# Fitting a minibinder to a NUDIX hydrolase

How can a small helical protein grip a surface where greasy side chains, exposed backbone and charges of both signs lie side by side? That is the problem posed by this site on a NUDIX hydrolase from Bacillaceae. All structures and outcomes here are model predictions, plausible but untested by experiment.

Target sequence: MADYVKGLRKLVGNTPLLLPGSVVLIVNEDNELLLQHRTDGDWGLPGGNTEVGERLEETARREVKEETGLDIGELDLLGVFSGKDYYLKLNNGDELYSVTAVYVTKEYKRTLKVDKEESIDVKFFKLNELPMNLSDGTRSFITPYIKQMGKYKS

Starting binder: NESYELLIKLFKQRSQGVQKLYEEVKKHPKNSPEYKKLKEKLKKKFPFFKNFFEDLKEDGLVTEEDIEFFKELKKFFKQ

The binder has 79 residues, and every residue below numbered 85 or higher belongs to the target. Each step mutates the reference, the best design so far, and is compared with it. Mutations carry forward only when the reference changes.

## Step 1

Q: What does K44L do in the binder's second helix?

A: Predicted affinity holds steady. Lys44 has no persistent contact, while leucine rests against the target's Tyr87, apparently to little benefit.

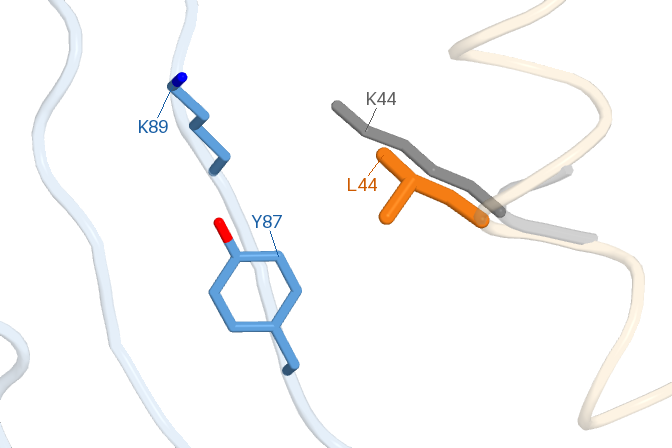
K44L is shown near Tyr87 and Lys89, with the old side chain gray, the new one orange and target residues blue. Here and below, any dashes link polar atoms that lie close in one sampled model; the text goes by what most predictions agree on, which may be fewer bonds.

## Step 2

Q: How does L10M fare in the binder's first helix?

A: It ranks lower. Leucine grazes a largely hydrophobic patch, where methionine packs against Leu130, Ile142 and Ile146, but the binder's Gln13 loses its hydrogen bond to Arg139. Methionine's flexibility may offset its closer packing.

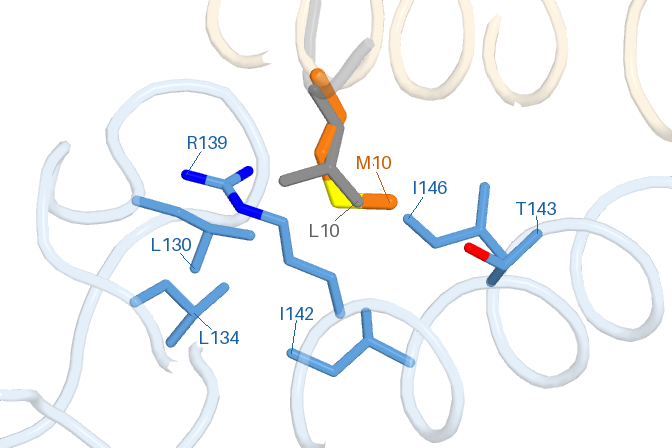
L10M is shown with Leu130, Arg139, Ile142 and Ile146.

## Step 3

Q: What follows from F48V in the second helix?

A: The modelled interface deteriorates sharply. Phe48 lies against the target's Asp85, Tyr86 and Asp136; with valine, no reliable binding arrangement emerges. A short, branched side chain probably cannot replace the ring's broad surface.

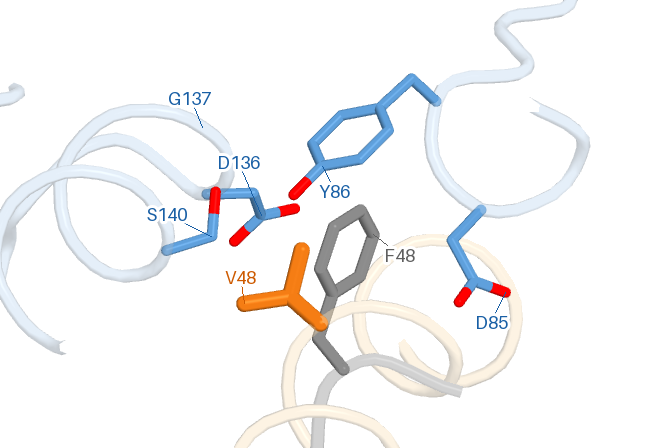
F48V is shown with Asp85, Tyr86 and Asp136.

## Step 4

Q: What about its neighbour, with P47I?

A: Predicted affinity rises, and this becomes the reference. Proline only brushes the target's Asp85, whereas isoleucine packs against it, a closer fit that may help in this design.

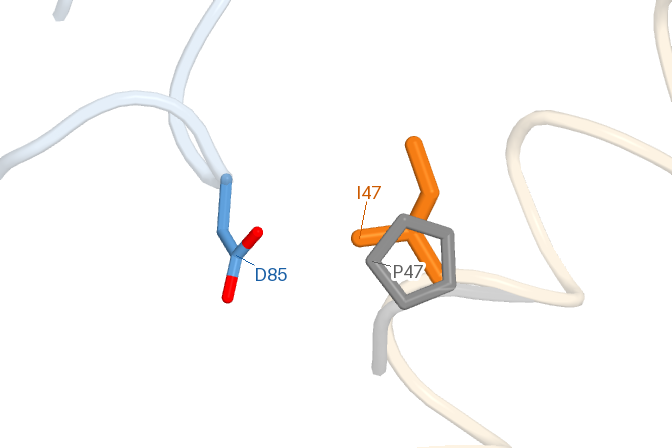
P47I is shown beside Asp85.

## Step 5

Q: How do E2W and R14K act together in the first helix?

A: The pair ranks far lower. In the reference, Glu2 forms a salt bridge with the target's Lys153, and Arg14 forms one with Asp136 while lying against the like-charged Arg139. The mutant cannot be placed with confidence, and neither mutation can be blamed alone.

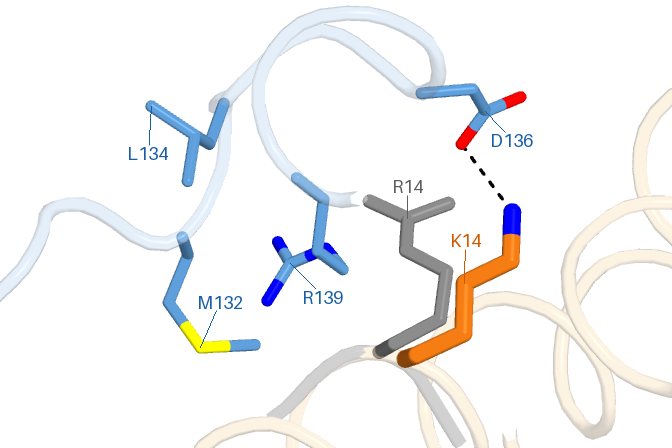
R14K is shown with Asp136 and Arg139.

## Step 6

Q: What happens with G17V in the first helix?

A: Predicted affinity increases greatly, giving a new reference. Glycine makes no lasting contact and valine only skims Met132, too little to explain the gain directly.

Replacing flexible glycine may settle the helix. The binder's Arg14 now hydrogen-bonds to the Met132 backbone and escapes its close charge repulsion with Arg139. Leu6 reaches Met149, and Arg139 trades its hydrogen bond with Gln13 for one with the Phe48 backbone.

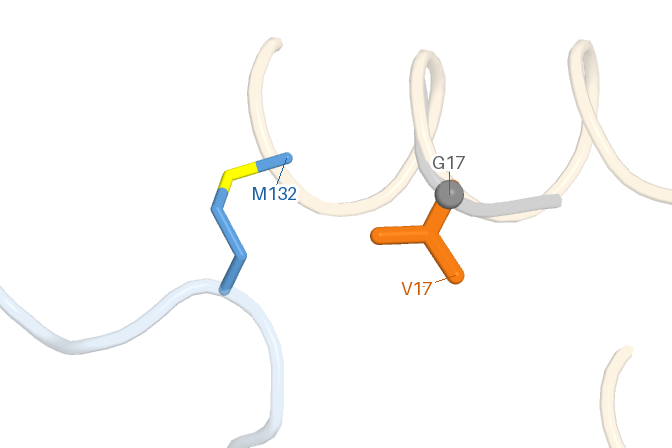
G17V is shown beside Met132.

## Step 7

Q: What comes of S3M with F48E, one in each helix?

A: They are predicted to destabilize the complex severely. Met3 gives up serine's hydrogen bond to the Ile146 backbone but extends its packing to Lys147 and Gly150. Glu48 hydrogen-bonds to Ser140 but loses the ring's packing on Tyr86, Asp136, Gly137 and Ser140.

Trading the ring for an acid near Asp136 is a plausible cause, consistent with step 3, though this pair cannot isolate it.

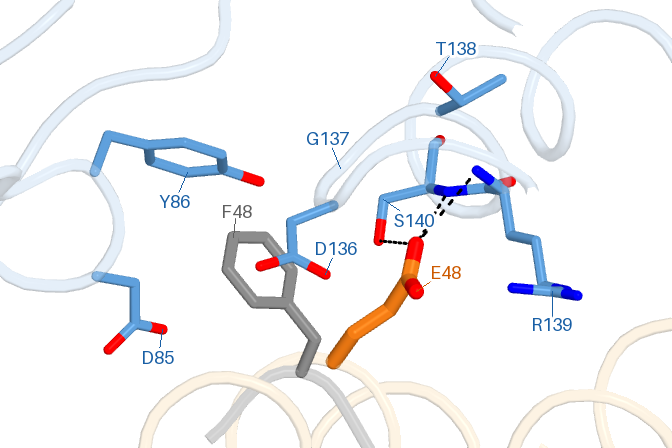
F48E is shown with Tyr86, Asp136, Gly137 and Ser140.

## Step 8

Q: How does the binder respond to R14F with K44R?

A: The modelled interface improves, and both mutations join the reference. Phe14 still packs on Arg139 but gives up arginine's salt bridge to Asp136 and hydrogen bonds to the Met132 and Leu134 backbone. Where Lys44 hardly reaches Lys89, Arg44 bridges to Asp136 and hydrogen-bonds to the Tyr87 backbone.

Asp136 thus changes partners while Arg139 gets an uncharged neighbour, which may explain the joint gain. Val17 also settles against Met132, and Gln13 regains its bond to Arg139.

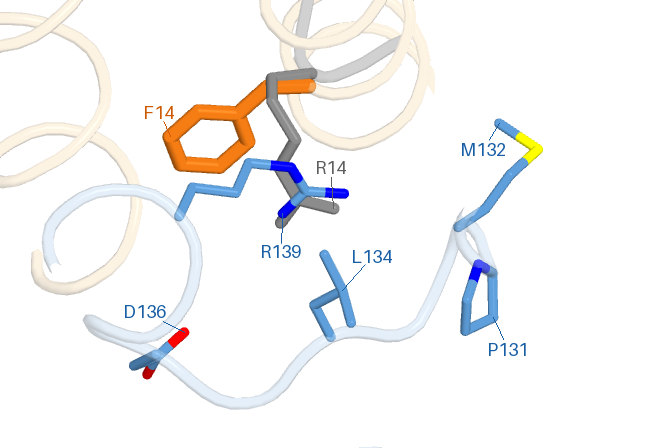
R14F is shown with Met132, Leu134, Asp136 and Arg139.

## Step 9

Q: What is the effect of L10K in the first helix?

A: Predicted affinity falls steeply. Leu10 packs on Arg139; lysine instead hydrogen-bonds to that residue's backbone and to Thr143, and contacts Ile146. These bonds probably cannot repay placing a positive charge among hydrophobic groups beside an arginine. Nearby, the binder's Leu7 loses Thr143.

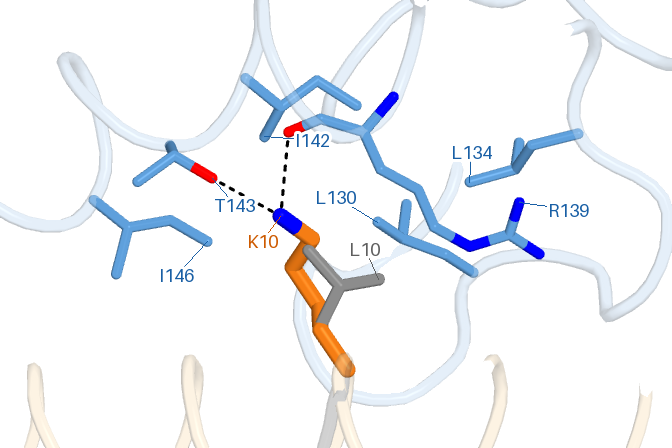
L10K is shown with Arg139, Thr143 and Ile146.

## Step 10

Q: And K9L, one position earlier?

A: The rank is essentially unchanged. Leucine keeps lysine's packing on the target's Asn128 but loses the hydrogen bond to its backbone. That bond seems dispensable, though a restored salt bridge from Glu2 to Lys153 may compensate.

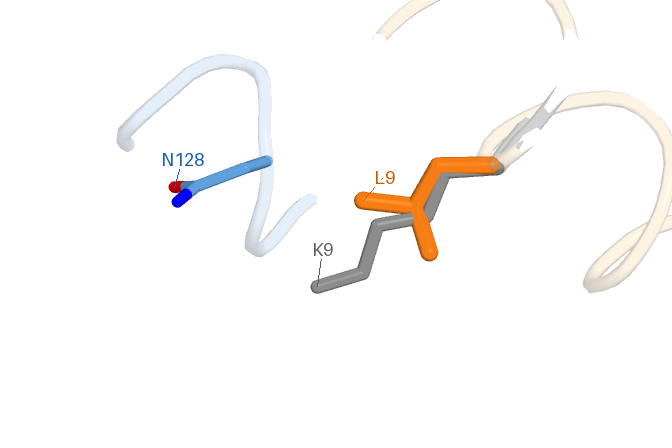
K9L is shown beside Asn128.

## Step 11

Q: What does F52Y do in the second helix?

A: Predicted affinity decreases. Phe52 packs against Arg139 and Thr143, while tyrosine keeps only a glancing contact with Thr143, and the binder's Ser3 stops packing on Ile146. The added hydroxyl may lack room or a partner.

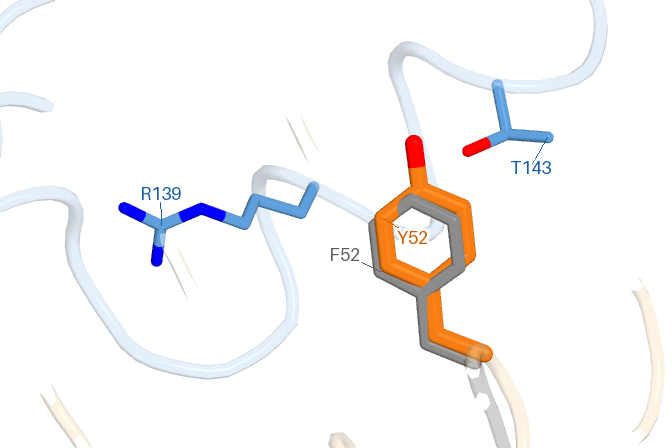
F52Y is shown with Arg139 and Thr143.

## Step 12

Q: How does the shorter amide of Q13N compare?

A: It ranks about level. Asparagine still packs on Met132 but lacks glutamine's hydrogen bonds to Arg139 and the backbone of Leu130 and Pro131. Those bonds may contribute little, since they must compete with water.

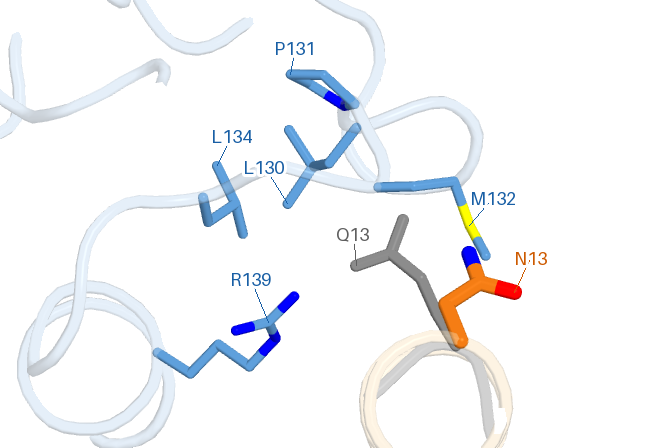
Q13N is shown with Leu130, Pro131, Met132 and Arg139.

## Step 13

Q: What happens when F14L replaces a ring in the first helix?

A: Predicted affinity barely moves. Leucine packs on Arg139 as phenylalanine does, although Val17 loses Met132 and Gln13 loses Pro131. An aromatic ring seems unnecessary here.

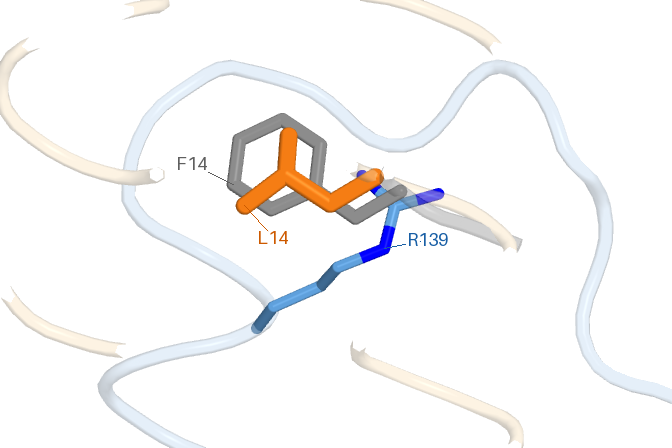
F14L is shown beside Arg139.

## Step 14

Q: How does F48Y fare?

A: The rank stays about the same. Tyrosine retains the ring's contacts with Tyr86, Asp136 and Gly137 and adds Ser140 and Phe141. The binder shifts, gaining contacts with Leu90 and Asn91 while its first helix loosens at Asn128, Leu130 and Ile146. Gains and losses may cancel.

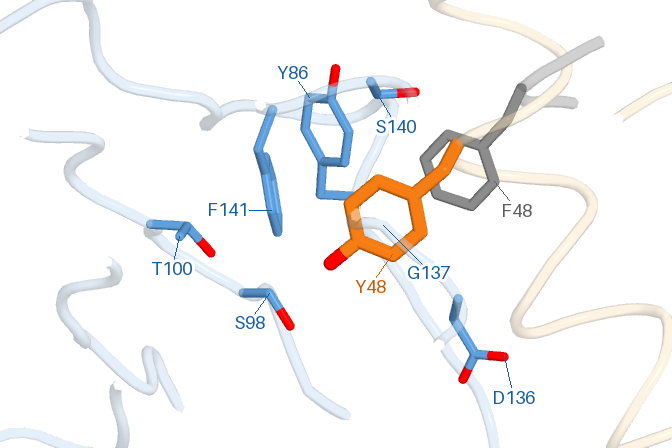
F48Y is shown with Tyr86, Asp136, Gly137, Ser140 and Phe141.

## Step 15

Q: What does the reversal I47P do?

A: Predicted affinity is about equal. Proline now packs on Asp85 just as isoleucine does, so the advantage in step 4 seems to depend on the surrounding design. The reference keeps Ile47.

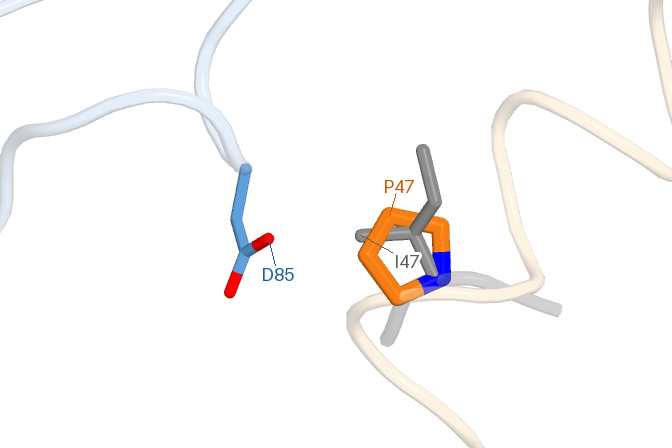
I47P is shown beside Asp85.

## Step 16

Q: What results from Q16M in the first helix?

A: The modelled interface neither improves nor deteriorates. Both side chains lie against the target's Met132, and making this contact greasier brings no evident reward.

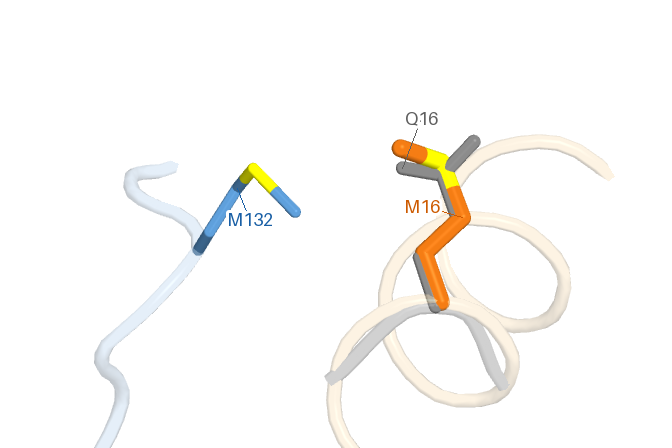
Q16M is shown beside Met132.

## Step 17

Q: How about S3A, near the start of that helix?

A: It ranks alongside the reference. Alanine still packs on Ile146 but loses serine's hydrogen bonds to the Ile146 and Gly150 backbone. New contacts, from Leu6 to Met149 and Asp59 to Tyr152, may balance the loss.

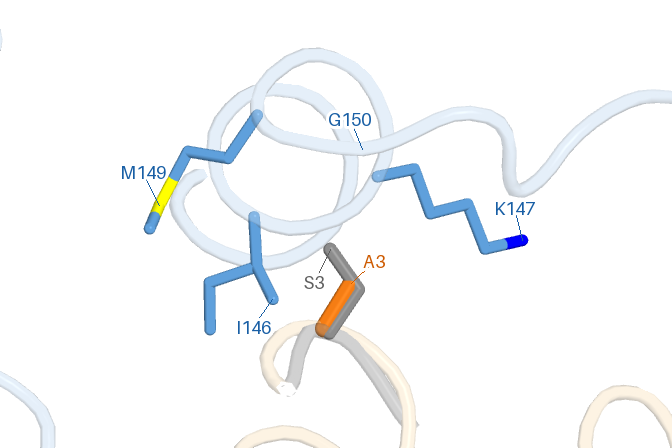
S3A is shown with Ile146, Met149 and Gly150.

## Step 18

Q: What do Q13W and Q16Y do together?

A: They are predicted to destabilize the complex strongly. Both rings pack on Met132, as the glutamines do, but Gln13's hydrogen bonds vanish and Phe52 leaves Thr143. Since step 12 tolerates losing those bonds, crowding is the likelier cause, though neither ring is tested alone.

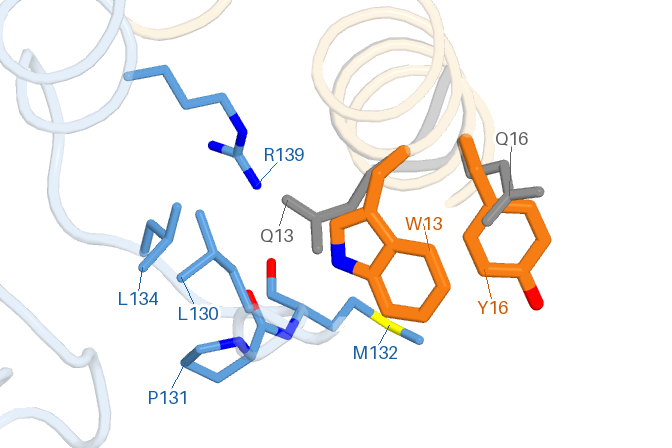
Q13W and Q16Y are shown with Leu130, Pro131, Met132 and Arg139.

## Step 19

Q: What is the result of S3V?

A: Predicted affinity shows no clear change. Like alanine, valine keeps the Ile146 packing without serine's hydrogen bonds, suggesting that the hydroxyl is optional.

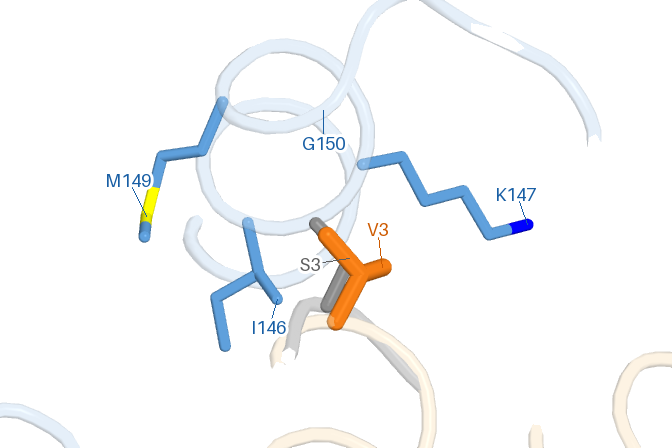
S3V is shown with Ile146 and Gly150.

## What this target wants

The best design comes from step 8 and carries R14F, G17V, K44R and P47I. It ranks far above the start, with a confidently predicted interface.

Final binder: NESYELLIKLFKQFSQVVQKLYEEVKKHPKNSPEYKKLKEKLKRKFIFFKNFFEDLKEDGLVTEEDIEFFKELKKFFKQ

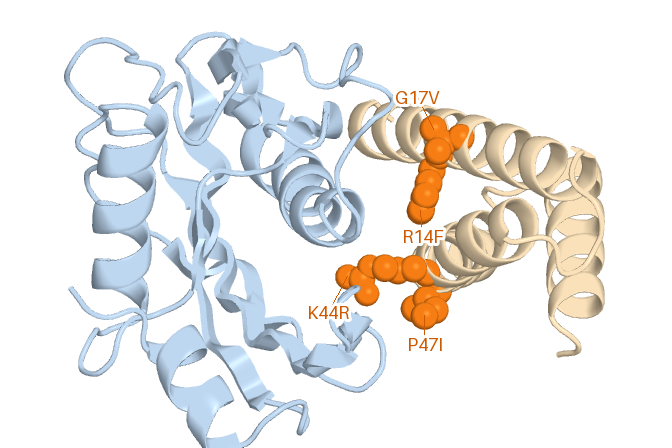
The whole final complex is shown with the target pale blue, the binder pale orange and side chains that differ from the start as orange spheres.

In the binder's first helix, the predictions favor leucine at 10 and valine over glycine at 17, beside the target's Arg139 and Met132 respectively. Phenylalanine or leucine serves at 14, with Arg44 engaging Asp136. Leu6 and Leu7 cover the area around Ile146, though neither is varied.

In the second helix, they favor an aromatic ring at 48 against Tyr86, Asp136 and Gly137, and phenylalanine at 52 against Arg139 and Thr143. Also unvaried, Lys45 pairs with Asp136, Asn51 with Asp85, and Asp55 with Lys147.

Positions 3, 9, 13, 16 and 47 tolerate some substitutions. The predictions disfavor lysine or methionine at 10, valine at 48, tyrosine at 52, large rings at both 13 and 16, and the pairs E2W with R14K and S3M with F48E. Overall, they appear to reward well-fitted packing more than individual hydrogen bonds.